Student: The target is antibiotic biosynthesis monooxygenase from a Steroidobacteraceae bacterium.

Target sequence: MYRIVWEYDVRPEQITQFEQVYSSEGLWAQFFRNSADYIGTELFRATGETRRYITLDRWRSRAAYEAFRKTFAADYAHLDEWCERLVEHERTLGVTDDGKD

Starting nanobody, numbered sequentially along the chain: EVQLVESGGGTVQPGGSLRLSCEVSGTPFSERLVGWDRQAPGKQRELVATIFIVAGAIYADSVKGRFAISRDKDKNTVYLEMNNLKPEDTAVYYCDVFEYDDDTGDSRHSWGQGTQVTVSS

Predicted starting complex, target first:
């Protein structure tokens, strides 16, 4: 299983829309479900914070994720660029790959 | 240069239907991502629906099951069929065209002037 962890500083006025878009049933999850190897996304709010969020994206393998990024590159860029209005900063905290699945 | 002309807005009662149209020119339409955003008074602009190049269509949760996006490549037109309209759907609706260059990674959005949709009794 391949896991990608992202951290976001969300614009205060965009918190409601950010939570909807980045939820397990949101726009990113809808988009990623175009791959059978996408497992899911979990959205967390940092304890004691009003606008800091973490997502955990789970894929069956690193190769599956990389193939998705290549195949859907323009589609990914479209949603990603639109989503820039929701956040002040985003960064990858890291990836884990346990080689299972 | 890209030109976008939205039409089909208007005033309807709750539960009503509208069909928005956006005619796109000045770009190879079949090679572009197209969609609809909206902005209500005092609210932030939000994505309503988009048609991806490779992936299918996606919808905001608030409109899923009620709105349908489609395109007609022969007419260079994208449509938004809006059914079971609610007062919270009141907004200016904007057509959005996204250009992306695979080779450089450069991107550009273009938006039209918008068309007003008002849902009131």
């Amino acid at each position: 299983m391949y896991r990608i962890v992202w951290e976001y500083d969300v614009r205060p006025e965009q918190i409601t829309q950010f939570e909807q878009v980045y939820s397990s049933e949101g726009l990113w999850a809808q988009f990623f479900r175009n791959s059978a190897d996408y497992i899911g996304t979990e959205l967390f709010r940092a304890t004691g914070e009003t606008r800091r969020y973490i997502t955990l994206d789970r894929w069956r393998s690193r190769a599956a994720y990389e193939a998705f990024r290549k195949t859907f590159a323009a589609d990914y860029a479209h949603l990603d660029e639109w989503c820039e209005r929701l956040v002040e900063h985003e960064r990858t905290l890291g990836v884990t790959d346990d080689g299972k699945d | 240069e890209v030109q976008l002309v939205e039409s089909g807005g208007g005033t309807v009662q709750p539960g009503g239907s509208l069909r928005l149209s956006c005619e796109v020119s000045g770009t190879p339409f079949s090679e572009r991502l197209v969609g609809w955003d909206r902005q209500a008074p005092g609210k932030q602009r939000e994505l309503v629906a988009t048609i991806f190049i490779v992936a299918g269509a996606i919808y905001a949760d608030s409109v899923k099951g009620r709105f349908a996006i489609s395109r007609d490549k022969d007419k260079n037109t994208v449509y938004l069929e809006m059914n079971n309209l609610k007062p919270e759907d009141t907004a200016v609706y904007y057509c959005d065209v996204f250009e992306y260059d695979d080779d450089t990674g450069d991107s550009r959005h273009s938006w039209g002037q918008g068309t007003q949709v008002t849902v009131s009794s």

All structures and effects described here are computed predictions, not measurements.

The first design changes F to T at position 52, in CDR2, and F to N at position 98, in CDR3. F52 rests against the target's F31 and D75, and F98 against its A77, H78 and E81. Is that bad news for predicted binding?

Tutor: Yes, very bad news, so the starting design remains the incumbent. No reliable pose emerges. Replacing two aromatic rings with small polar groups may remove too much packing, but either mutation could be responsible.

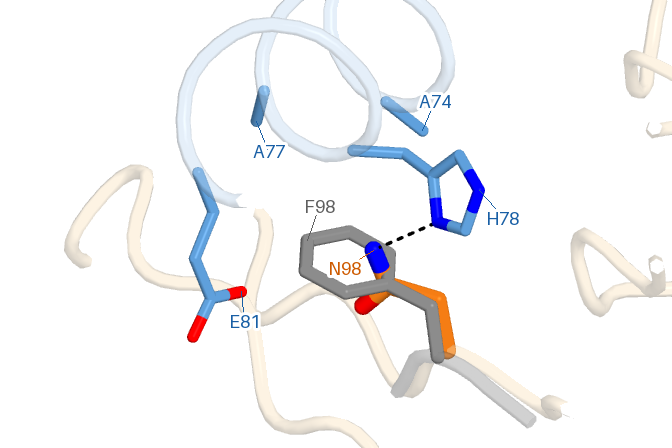
F to N at position 98, with the old side chain gray, the new one orange and target residues A74, A77, H78 and E81 blue. Dashes in these pictures mark polar contacts in a single prediction; the description keeps to bonds found in a majority of the models.

Student: The binder's I58, in CDR2, touches the target's L27 and Q30. Does predicted binding survive I to S at position 58 and F to Q at position 98 intact?

Tutor: No, it weakens sharply, and again the binder cannot be placed with confidence. Serine probably covers L27 poorly, although the accompanying loss of the binder's F98 prevents a clean attribution.

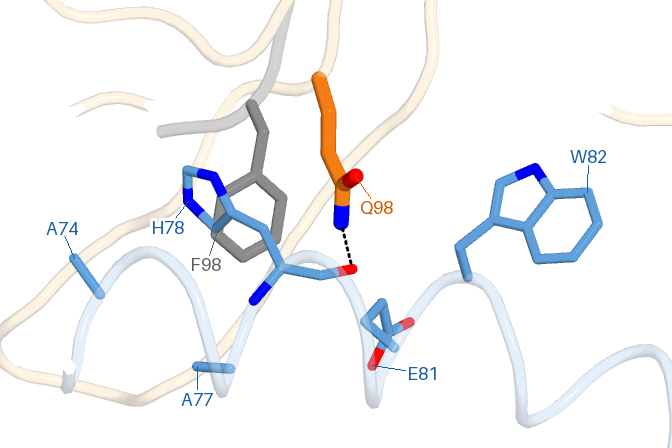
F to Q at position 98, with target residues A77, H78, E81 and W82.

Student: Take F to G at position 98 with E to Y at position 99, where the glutamate has no stable target contact. Is this variant predicted to bind worse than the incumbent?

Tutor: No, better, and it becomes the incumbent. G98 only grazes the target's H78, while the backbone of Y99 hydrogen-bonds to it. The pose shifts, bringing the binder's F52 onto the target's L79 but costing framework hydrogen bonds to its W82 and Q14. Removing the ring may let the binder settle differently against the helix, though neither mutation is tested alone.

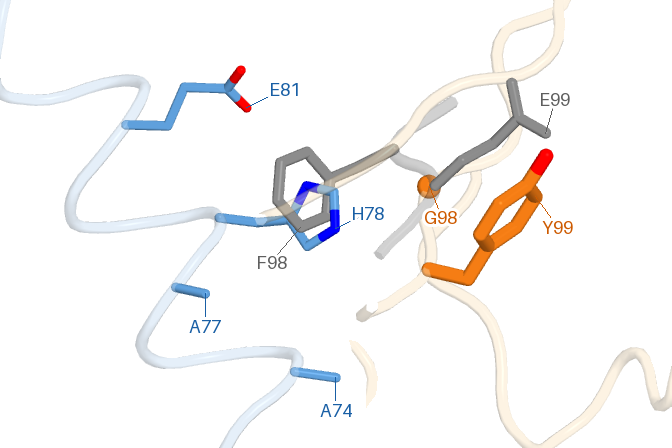
F to G at position 98 and E to Y at position 99, with target residues A77, H78 and E81.

Student: The binder's F52 now lies against the target's D75, H78 and L79. With F to N at position 52, would predicted binding get stronger?

Tutor: No, it would weaken greatly instead, leaving no trustworthy pose. This single mutation suggests that the site needs a broad nonpolar surface, which a small amide cannot supply.

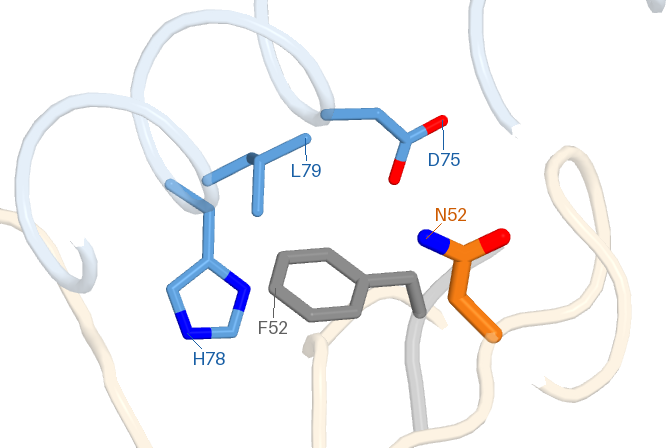
F to N at position 52, with target residues D75, H78 and L79.

Student: May I ask whether F to E at position 52, with G to F at position 98, is bad news for predicted binding? The glycine only brushes the target's H78.

Tutor: Yes, very bad news. F98 regains its contacts with the target's A77, H78 and E81, but the pose shifts and E52 sits near the target's D75. Repulsion between the two negative charges is a plausible cause, and the restored bulk may contribute.

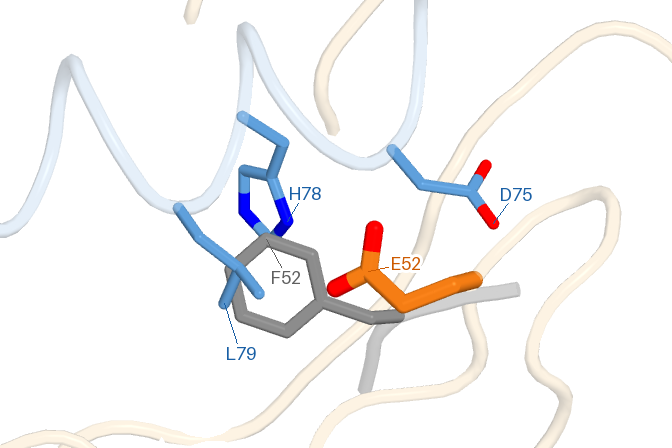
F to E at position 52, with target residues D75, H78 and L79.

Student: In CDR3, H109 touches the target's H78 and hydrogen-bonds to its E81. Does modelled binding survive H to Y at position 109 together with F to H at position 52?

Tutor: No, it weakens severely, and there is no dependable pose to inspect. Histidine may be too small and polar to replace the binder's F52, but the tyrosine's share of the damage is unknown.

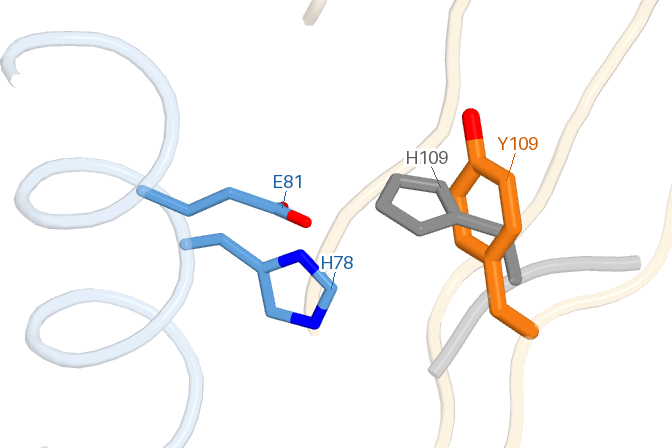
H to Y at position 109, with the variant laid onto the earlier pose beside target residues H78 and E81.

Student: In CDR1, L33 contacts the target's A74 and H78. In CDR2, I53 leans on the target's D75 and gives it a backbone hydrogen bond. Is a variant with L to K at position 33 and I to N at position 53 predicted to bind worse than the incumbent?

Tutor: Yes, it is worse. K33 keeps H78 but loses A74, while N53 keeps the hydrogen bond but loses the packing. The binder's S107 also leaves H78. Thinner contact along this helix may explain the decline.

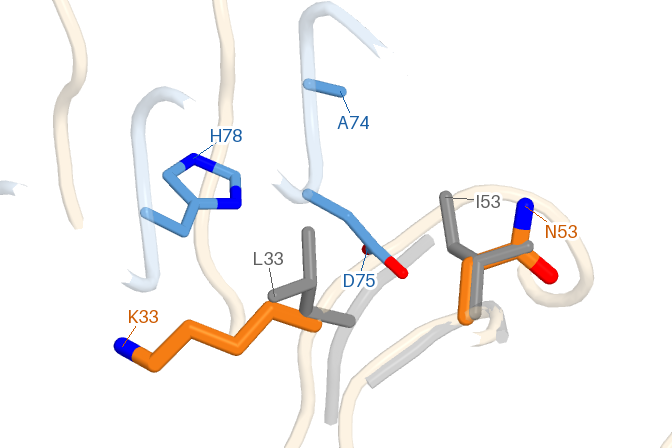
L to K at position 33 and I to N at position 53, with target residues A74, D75 and H78.

Student: The binder's A55 sits against the target's F31 and D75, with a backbone hydrogen bond to the latter. Would A to L at position 55, plus F to L at position 52, strengthen predicted binding?

Tutor: No, it would become far weaker, with no convincing pose. Keeping both positions hydrophobic is apparently insufficient. Leucine might crowd position 55, underfill position 52, or both.

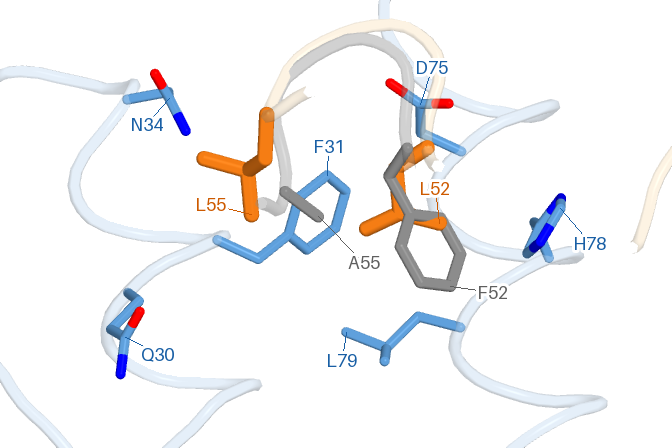
A to L at position 55 and F to L at position 52, with target residues F31, N34, D75 and L79.

Student: What about L to N at position 33, beside the target's A74 and H78, and A to T at position 57, where alanine just skims the target's L27? Is that bad news for predicted binding?

Tutor: No, it's good news, and both mutations enter the incumbent. N33 touches H78 and hydrogen-bonds to it, while T57 remains peripheral. The binder's T50 and F52 gain contact with the target's W82, although its Q17 loses a hydrogen bond. A short amide may suit the neighbouring histidine, but the credit belongs to the pair.

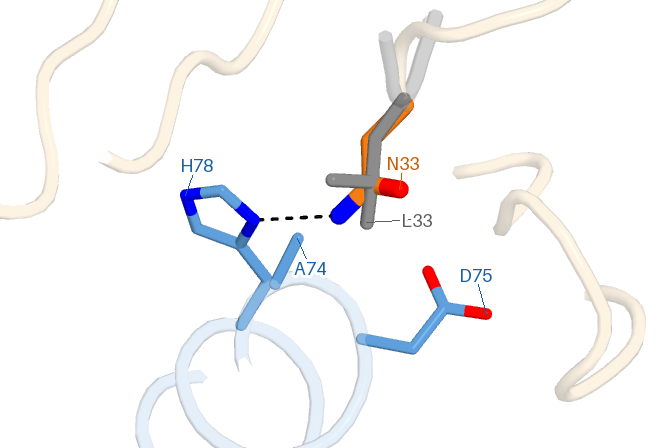
L to N at position 33, with target residues A74, D75 and H78.

Student: In CDR2, V54 meets the target's F31, N34 and F72, and its backbone bonds to D75. Does predicted binding survive V to R at position 54 intact?

Tutor: Yes, and it improves, giving a new incumbent. R54 keeps the D75 bond, lies along the target's T71 and F72, and hydrogen-bonds to the T71 backbone. Arginine probably suits this spot because its long stem packs while its tip reaches a carbonyl. The pose also shifts: the binder's D37 replaces T50 against the target's W82, and the binder's N33 loses its hydrogen bond.

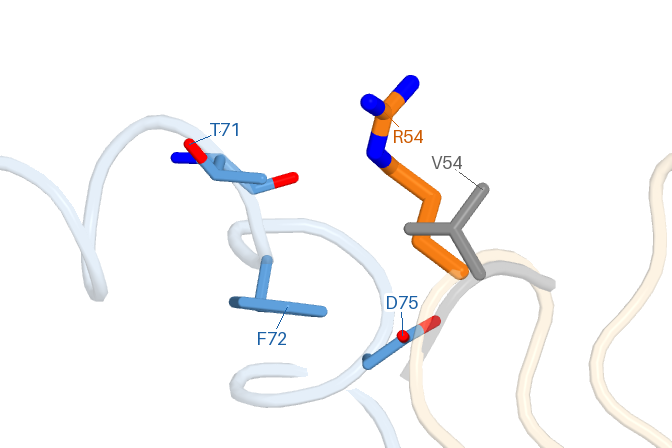
V to R at position 54, with the old binder laid onto the new pose beside target residues T71, F72 and D75.

Student: The binder's I58 now nestles among the target's L27, Q30, F31 and L79, while D96 in CDR3 hardly reaches the target's H78 and W82. Is I to M at position 58 with D to S at position 96 predicted to bind worse than the incumbent?

Tutor: Yes, far worse. M58 loses L79, and S96 makes no lasting contact. Despite new contacts elsewhere, the framework loses some with the target's Q17, L27 and W82. Branched isoleucine may fit this patch better than flexible methionine, though the serine could also matter.

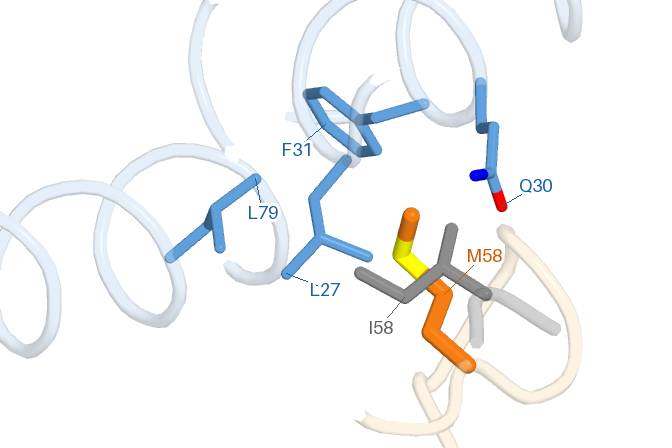
I to M at position 58, with target residues L27, Q30, F31 and L79.

Student: In CDR3, Y100 covers the target's A73, A74 and A77. If the binder carried Y to F at position 100, would predicted binding get stronger?

Tutor: No, it would stay about the same, so the incumbent stands. F100 covers the same alanines, suggesting that the hydroxyl adds little.

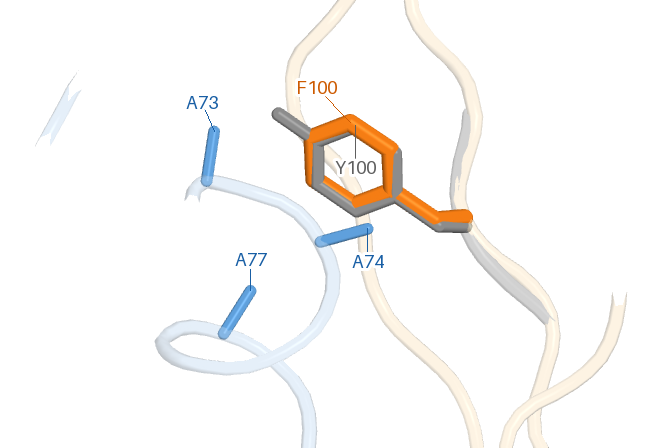
Y to F at position 100, with target residues A73, A74 and A77.

Student: Is F to Y at position 52 bad news for predicted binding? The ring currently contacts the target's F31, D75 and L79.

Tutor: Yes, very bad news. Y52 keeps D75 and L79 but trades F31 for the target's H78, and the binder's A55, G56 and I58 lose contacts too. The added hydroxyl probably fits poorly in this snug, largely nonpolar site and disturbs CDR2.

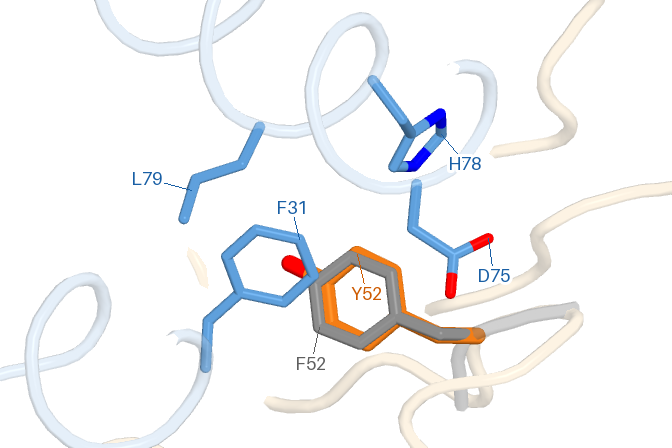
F to Y at position 52, with target residues F31, D75, H78 and L79.

Student: Does modelled binding survive T to G at position 57 and Y to H at position 100 intact? The threonine grazes the target's Q30, and the tyrosine covers that alanine patch.

Tutor: Yes, essentially intact, and the incumbent is unchanged. G57 still grazes Q30, while H100 touches only the target's A74. Full coverage of the patch appears dispensable.

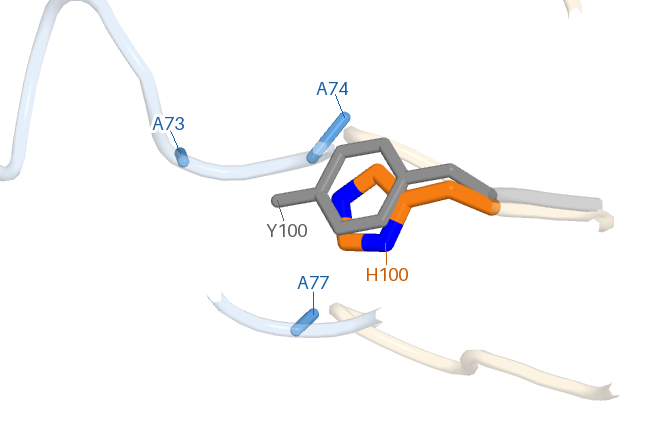
Y to H at position 100, with target residues A73, A74 and A77.

Student: The binder's I53 bonds through its backbone to the target's D75, and G105 in CDR3 lightly brushes the target's A77. Is I to N at position 53 with G to N at position 105 predicted to bind worse than the incumbent?

Tutor: Yes, much worse. Neither asparagine holds a target contact. Both designs carrying N53 fare poorly, so isoleucine may help position the loop against D75, but neither isolates that mutation.

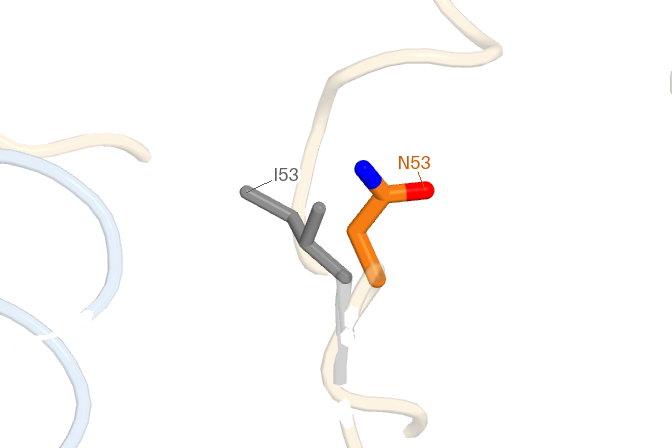
I to N at position 53, with the old binder laid onto the new pose and no target residue close enough to draw.

Student: Would G to F at position 105 alone, replacing that glycine near the target's A77, strengthen predicted binding?

Tutor: No, it would stay about the same, and the mutation is not kept. F105 finds no stable contact, so this position probably tolerates bulk without using it.

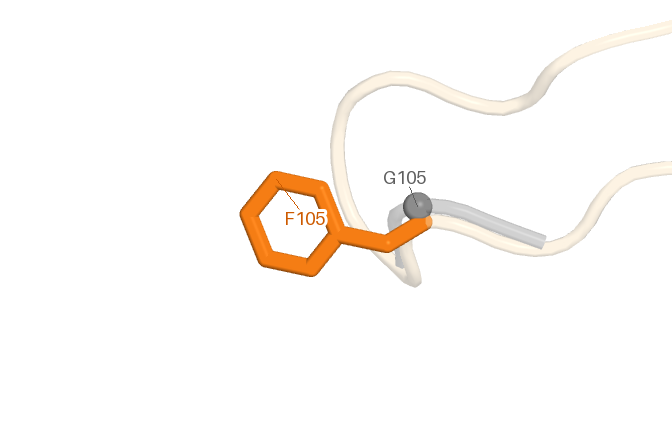
G to F at position 105, with no target residue close enough to draw.

Student: Which design comes out best overall?

Tutor: The incumbent, which is predicted to bind far better than the start and has a confidently modelled interface. It carries L to N at position 33, V to R at position 54, A to T at position 57, F to G at position 98 and E to Y at position 99.

Final sequence: EVQLVESGGGTVQPGGSLRLSCEVSGTPFSERNVGWDRQAPGKQRELVATIFIRAGTIYADSVKGRFAISRDKDKNTVYLEMNNLKPEDTAVYYCDVGYYDDDTGDSRHSWGQGTQVTVSS

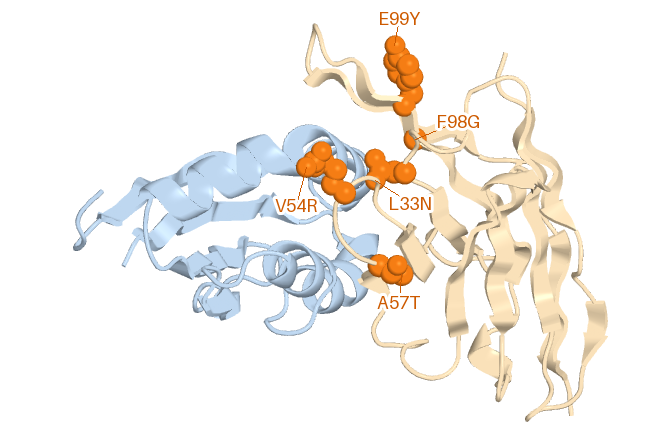
The final complex, with the target pale blue, the binder pale orange and side chains that differ from the start as orange spheres.

Student: What does this target want from a binder?

Tutor: The predictions favor a closely fitted CDR2: phenylalanine at 52 and isoleucine at 58 against the target's F31 and L79, arginine at 54 reaching its T71 and F72, and backbone hydrogen bonds from positions 53 to 55 to its D75. Paired mutations tentatively support keeping isoleucine at 53 and small alanine at 55, and placing asparagine at 33, glycine at 98 and tyrosine at 99 beside the target's H78. The framework and the binder's H109 add contacts around the target's W82.

Above all, the predictions favor leaving position 52 alone, since every design replacing it does far worse, even with tyrosine. Negative charge near the target's D75 also looks risky. Binder positions 57, 100 and 105 appear more tolerant, with no clear gain of their own.